Researcher: A lone phenylalanine stands out among the many charged side chains of this site on a putative pterin-4-alpha-carbinolamine dehydratase. The binder is an antibody Fv.

The target sequence is: MAELLDDDEIESQLPDEWGRDGDEITKTYEFDDYLKGIEFVTKVGEVAEEEFHHPEIIVGYKTVEVRLTSHEEGGITEKDIRLADLFDDER

The starting binder is: VH: EVQLVESGGGLVQPGGSLRLSCAASGFTFDDLIAHWVRQAPGKGLEWVAKIFIVIGSTYYADSVKGRFTISADTSKNTAYLQMNSLRAEDTAVYYCSRFPPEEEEKLTQYWGQGTLVTVSS VL: DIQMTQSPSSLSASVGDRVTITCRASQDNGYLLAWYQQKPGKAPKLLIYSLDELASGVPSRFSGSRSGTDFTLTISSLQPEDFATYYCQQSYNTEQHTFGQGTKVEIK

Modeller: All the structures and binding changes we discuss are computed predictions, not laboratory measurements. Binder residues carry H: for the heavy chain or L: for the light chain, and residues without a prefix belong to the target. Numbering runs sequentially along each chain.

Researcher: What does L:p.Leu32Phe, in CDR-L1, do in the first round?

Modeller: It is predicted to improve binding and enters the parent sequence, the best design so far. L:Leu32 rests against Glu51 and Arg82, whereas phenylalanine also reaches Lys79, Leu83 and Leu86. The broader ring probably covers the nonpolar parts of this helical surface better, outweighing a lost hydrogen bond from L:Ser50 to the Glu51 backbone.

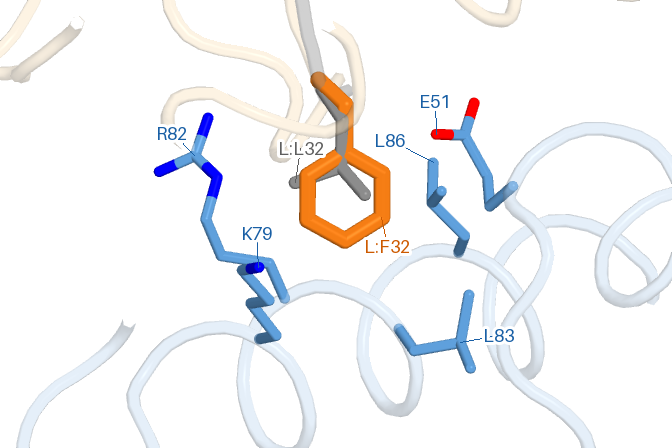
L:p.Leu32Phe is shown with the old side chain gray, the new one orange, and target residues Glu51, Lys79, Arg82, Leu83 and Leu86 blue. Throughout, dashed lines are the polar contacts of just the one model drawn; the discussion ignores those that don't recur across predictions.

Researcher: And L:p.Asn93Ser, in CDR-L3?

Modeller: It ranks higher and is carried forward. Neither side chain touches the target consistently, and L:His97 loses a hydrogen bond to Glu50, so the contacts do not explain the gain.

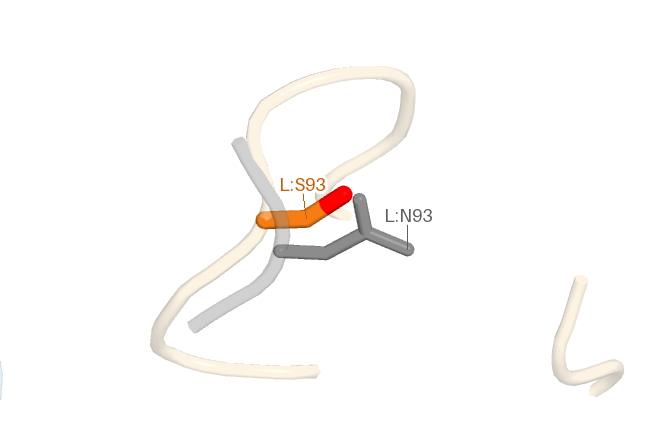
L:p.Asn93Ser is shown with no target residue near enough to draw.

Researcher: How about L:p.Phe32Tyr with L:p.Ser91Ala?

Modeller: The pair ranks far lower and is dropped. In the parent sequence, L:Phe32 lies against its helical patch and L:Ser91 hydrogen-bonds to Glu51. The variant cannot be placed reliably on the target. Burying a new hydroxyl or removing the serine's could be costly, but the effects cannot be separated.

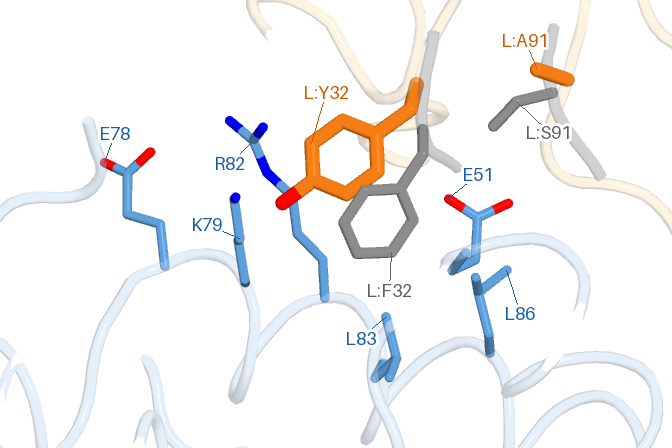
L:p.Phe32Tyr and L:p.Ser91Ala appear with Glu51, Glu78, Lys79, Arg82, Leu83 and Leu86.

Researcher: What comes of L:p.Leu51Val, in CDR-L2?

Modeller: It is predicted to impair binding greatly, so leucine stays. L:Leu51 only grazes Glu78 and Arg82, and valine makes no lasting contact. L:Tyr92 also loses its packing against Val47 and Glu50 and its backbone hydrogen bond to Glu51. Perhaps shortening this side chain alters how the light chain sits.

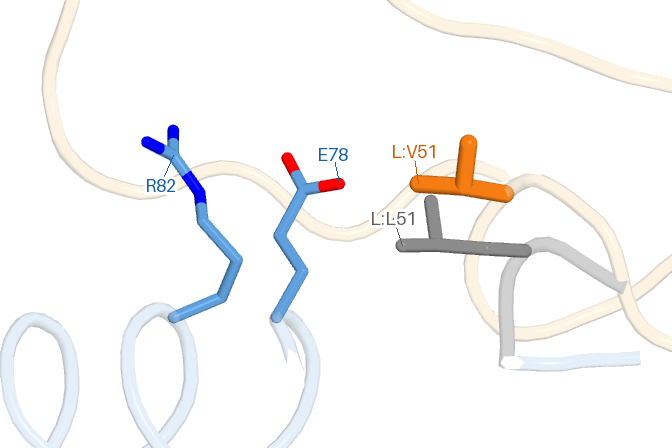
L:p.Leu51Val is drawn beside Glu78 and Arg82.

Researcher: What about H:p.Gln109Ser with L:p.Thr94Ser?

Modeller: The ranking is essentially unchanged, and the parent sequence stands. Neither residue at H:109 engages the target, and serine loses the faint contact of L:Thr94 with Glu90. Meanwhile, Glu50 gains a hydrogen bond from L:His97 but loses packing from H:Lys50.

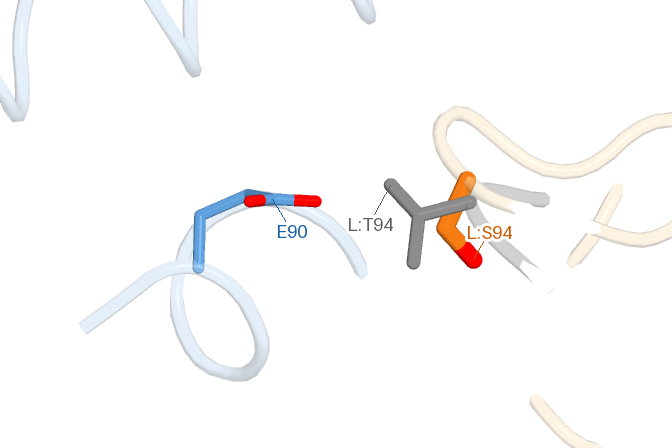
L:p.Thr94Ser is shown near Glu90.

Researcher: The next round pairs H:p.Tyr59His with L:p.His97Asn. How does it fare?

Modeller: It ranks lower and is set aside. H:Tyr59, in CDR-H2, hydrogen-bonds to Lys43 and Glu46 and leans on the latter, while the shorter histidine keeps only the Glu46 bond. L:Asn97 bonds to Glu50, which L:His97 merely brushes, but H:Lys50 loses packing on Glu50, as does L:Tyr92 on Val47 and Glu50. The new bond apparently cannot offset these losses.

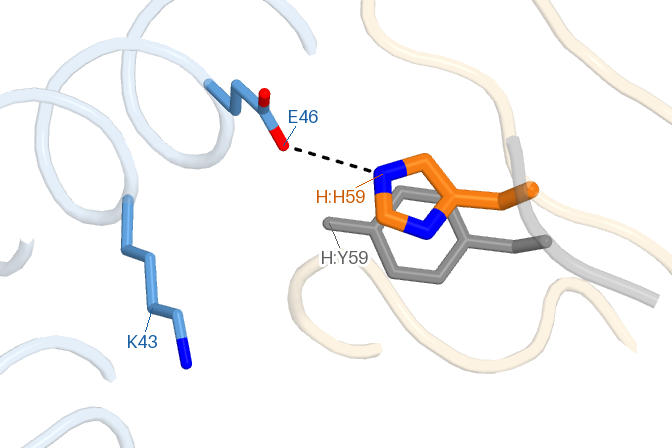
H:p.Tyr59His appears with Lys43 and Glu46.

Researcher: And H:p.Glu104Thr, L:p.Ser50Thr and L:p.Tyr92Arg together?

Modeller: They are predicted to impair binding, and none is kept. L:Tyr92 lies against Val47, Glu50 and Glu51, hydrogen-bonds to Glu90, and bonds to Glu51 through its own backbone. Arginine exchanges all that for a salt bridge with Asp89. At L:50, packing against Lys79 replaces a backbone hydrogen bond to it, and H:104 stops grazing Phe52. Adding a complementary charge seems insufficient here, even on an acidic surface.

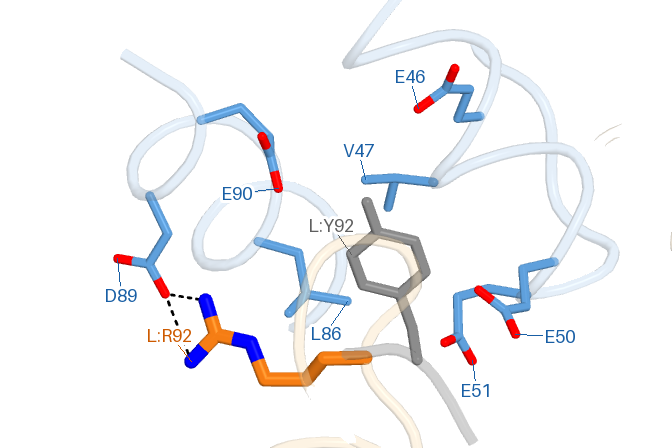
L:p.Tyr92Arg is drawn among Val47, Glu50, Glu51, Asp89 and Glu90.

Researcher: What happens with H:p.Tyr59Asp and L:p.Tyr92Asn?

Modeller: This design ranks lower, leaving the parent sequence in place. Aspartate loses the hold on Lys43 and Glu46, plausibly because it is short and shares the glutamate's charge. L:Asn92 gives up the tyrosine's contacts and just brushes Leu86. L:His97 gains a hydrogen bond to Glu50, but either lost tyrosine could outweigh that.

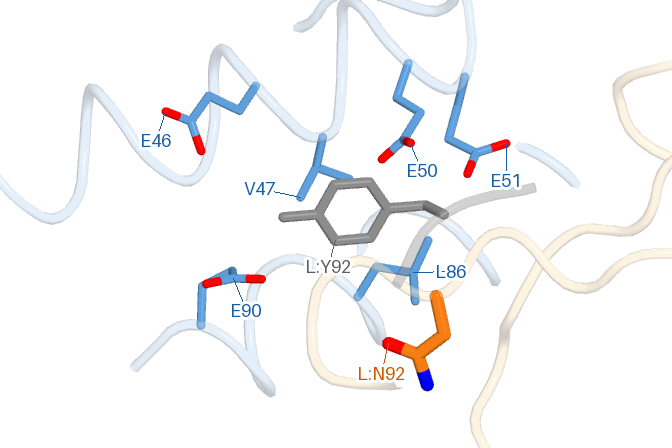
L:p.Tyr92Asn is shown with Val47, Glu50, Glu51, Leu86 and Glu90.

Researcher: How does H:p.Glu102Pro with L:p.Tyr92Ser compare?

Modeller: It ranks about level and is not adopted. In CDR-H3, proline keeps the contact with Phe52 while removing a negative charge near Glu49. L:Ser92 loses Val47, Glu50 and Glu90, but retains the backbone bond to Glu51, adds a side-chain bond to it, and touches Glu51 and Leu86. Gains and losses may cancel.

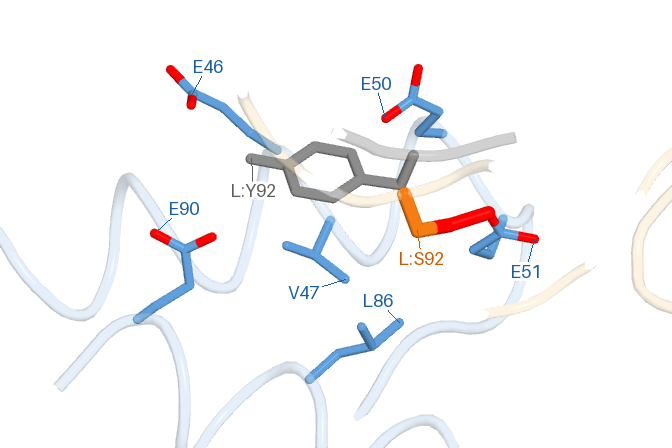
L:p.Tyr92Ser appears beside Val47, Glu50, Glu51, Leu86 and Glu90.

Researcher: What of H:p.Glu104Arg, H:p.Glu105Thr and L:p.Tyr92Gly?

Modeller: Binding is predicted to improve, and all three join the parent sequence. Of the tyrosine's contacts, glycine keeps only the backbone bond to Glu51, but L:Ser50 now hydrogen-bonds to that residue's backbone and side chain. H:104 grazes Phe52 as before, and H:Thr105 begins to. Less bulk may let the light chain settle around Glu51, or a less acidic CDR-H3 may suit the target.

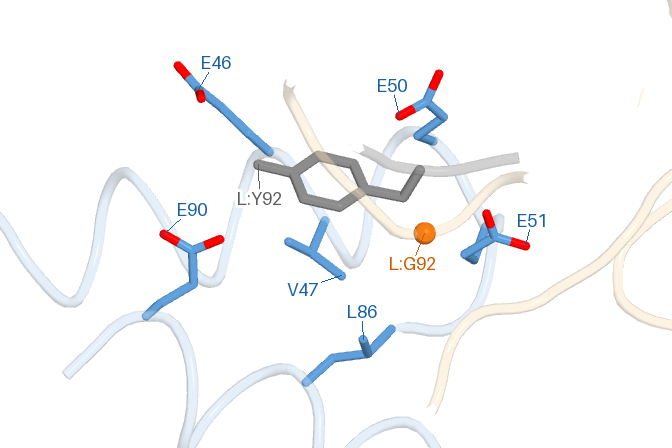
L:p.Tyr92Gly is drawn with Val47, Glu50, Glu51, Leu86 and Glu90.

Researcher: Then H:p.Arg104Glu with H:p.Gln109Ser?

Modeller: That ranks higher, and both are retained. The restored glutamate skims Phe52 just as arginine does, and H:109 still has no stable contact. Elsewhere, H:Pro101 comes to rest on Phe52, while L:Ser50 loses its backbone bond to Lys79. The benefit may come indirectly from loop shape, and the preceding gain does not appear to need the arginine.

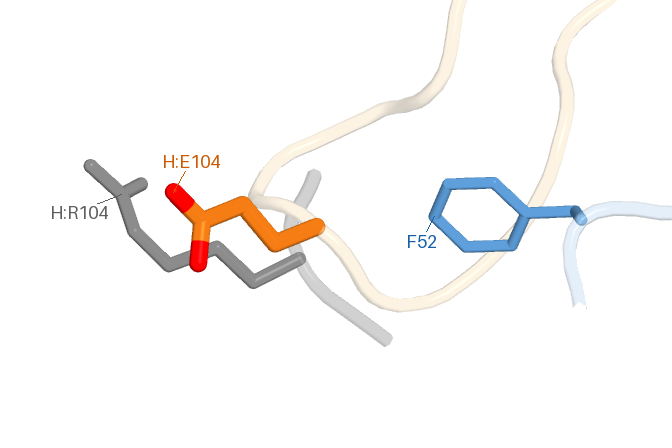
H:p.Arg104Glu is shown next to Phe52.

Researcher: What do H:p.Lys106Ser and L:p.Leu51Ala do?

Modeller: They rank lower and are discarded. Either residue at H:106 only skims Phe52, and alanine loses the leucine's light touch on Glu78 and Arg82. L:Glu53 gains packing against Lys79 and escapes the like charge of Glu73, which does not explain a decline. The earlier valine result makes the loss of leucine the likelier cause.

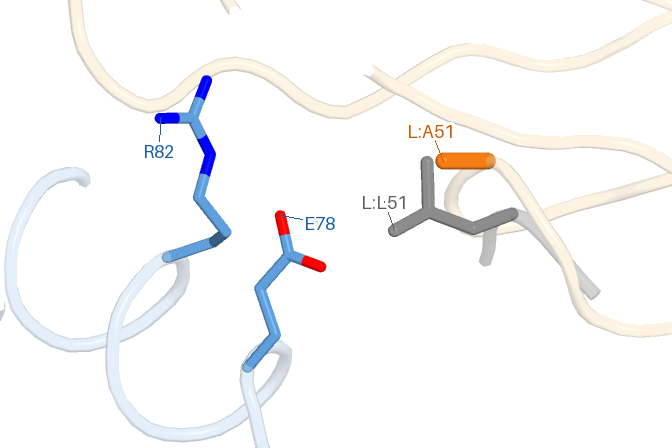
L:p.Leu51Ala appears with Glu78 and Arg82.

Researcher: And the round with L:p.Asp28Tyr, L:p.Asn29Tyr and L:p.Thr94Ile?

Modeller: It is predicted to impair binding severely, so the parent sequence holds. Neither tyrosine engages the target, whereas L:Asp28 forms a salt bridge with Arg82 and L:Asn29 grazes Asp89. The bridge from L:Asp52 to Lys79 also disappears. Isoleucine turns marginal contacts into packing against Lys43, Val47 and Glu90, L:Leu51 meets Arg82, and some like-charge pairs separate. The lost salt bridges may matter more than those gains.

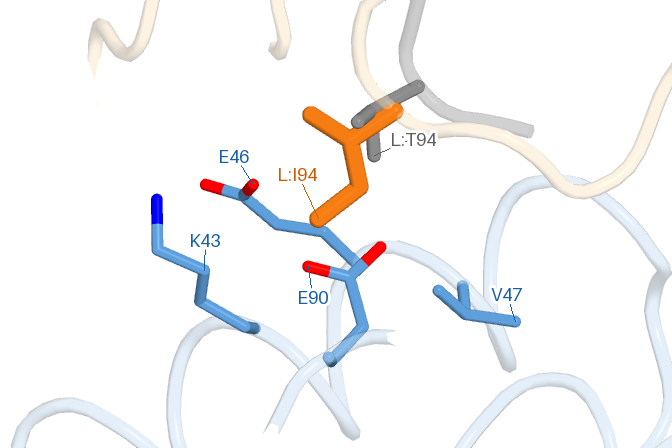
L:p.Thr94Ile is drawn among Lys43, Glu46, Val47 and Glu90.

Researcher: How about H:p.Phe52Met with L:p.Gly92Trp?

Modeller: The combination ranks far lower and goes no further. Methionine lies against Glu46, as H:Phe52 does. Tryptophan keeps the backbone bond to Glu51 and adds contact with Glu46, Val47, Glu50 and Leu86, so lost contacts are not the explanation. Its bulk might crowd the glutamates, or the heavy chain might need its aromatic ring.

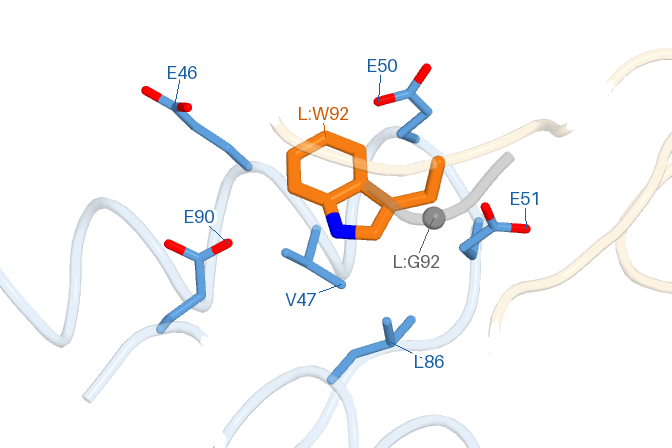
L:p.Gly92Trp is shown with Glu46, Val47, Glu50, Glu51 and Leu86.

Researcher: What follows from L:p.Asp52Thr and L:p.Gly92Pro?

Modeller: The design ranks higher and becomes the parent sequence. L:Thr52 trades the Lys79 salt bridge for a backbone-to-backbone hydrogen bond with Met1 and a bond to the Ala2 backbone. Proline, which has no amide hydrogen, gives up the Glu51 bond and nestles against Val47, Glu50 and Glu51. Its neighbour L:Ser93 now bonds to Glu50 through both backbone and side chain. A stiffer CDR-L3, the hold on the target's amino terminus, or both could be responsible.

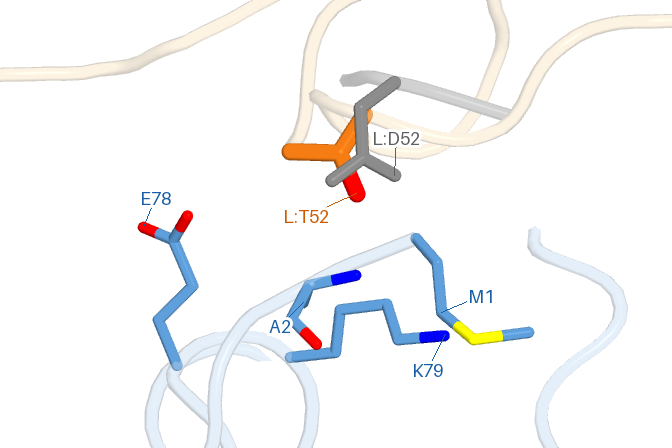
L:p.Asp52Thr appears with Met1, Ala2, Glu78 and Lys79.

Researcher: And H:p.Ser57Asn, in CDR-H2?

Modeller: It is predicted to impair binding, so serine remains. Both residues hydrogen-bond to Glu46, leaving no clear explanation in the contacts, though the smaller one may fit more easily.

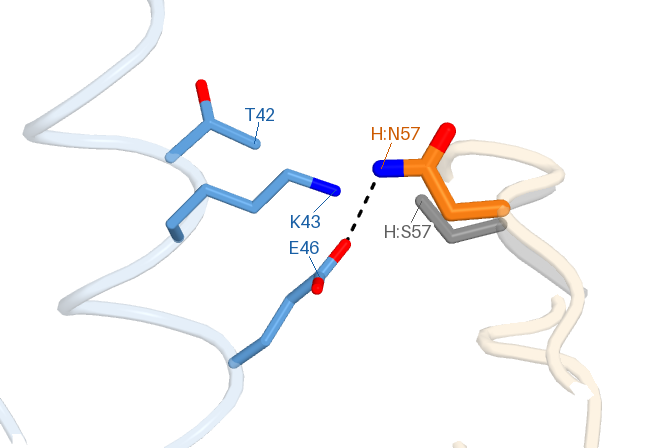
H:p.Ser57Asn is drawn beside Thr42, Lys43 and Glu46.

Researcher: Which design is best overall?

Modeller: The one from round fifteen, which ranks far higher than the start and has a confidently predicted interface. It carries H:p.Glu105Thr, H:p.Gln109Ser, L:p.Leu32Phe, L:p.Asp52Thr, L:p.Tyr92Pro and L:p.Asn93Ser.

Its sequence is: VH: EVQLVESGGGLVQPGGSLRLSCAASGFTFDDLIAHWVRQAPGKGLEWVAKIFIVIGSTYYADSVKGRFTISADTSKNTAYLQMNSLRAEDTAVYYCSRFPPEEETKLTSYWGQGTLVTVSS VL: DIQMTQSPSSLSASVGDRVTITCRASQDNGYFLAWYQQKPGKAPKLLIYSLTELASGVPSRFSGSRSGTDFTLTISSLQPEDFATYYCQQSPSTEQHTFGQGTKVEIK

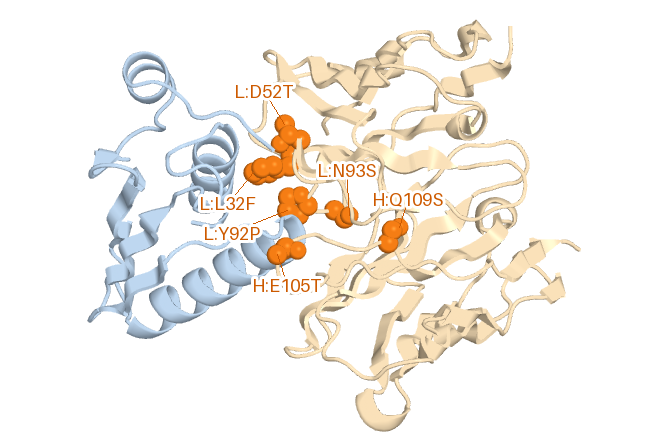
The whole complex shows the target in pale blue, the binder in pale orange, and side chains that differ from the start as orange spheres.

Researcher: So what does this target want from a binder?

Modeller: Along the helix bearing Arg82, the predictions favor phenylalanine at L:32 for broad packing, with leucine at L:51. Salt bridges flank them, from L:Asp28 to Arg82 and from framework L:Arg66 to Glu78, while L:Thr52 reaches the amino terminus.

On the acidic helix, they favor hydroxyl donors: H:Ser57 and H:Tyr59 for Glu46, L:Ser93 for Glu50, and L:Ser50 and L:Ser91 for Glu51. H:Lys50 supplies a countercharge to Glu50, and nonpolar H:Pro101 and H:Leu107 cover the target's Phe52. At L:92, compact proline or glycine appears in higher-ranking designs, and arginine, asparagine or tryptophan in lower-ranking ones, always alongside other substitutions.

The predictions argue most directly against shortening L:Leu51 or putting asparagine at H:57. Less certainly, because those substitutions come in combinations, they disfavor replacing H:Tyr59 or L:Asp28, disturbing L:Phe32 and L:Ser91 together, or adding bulk to CDR-L3 merely to touch more of the target.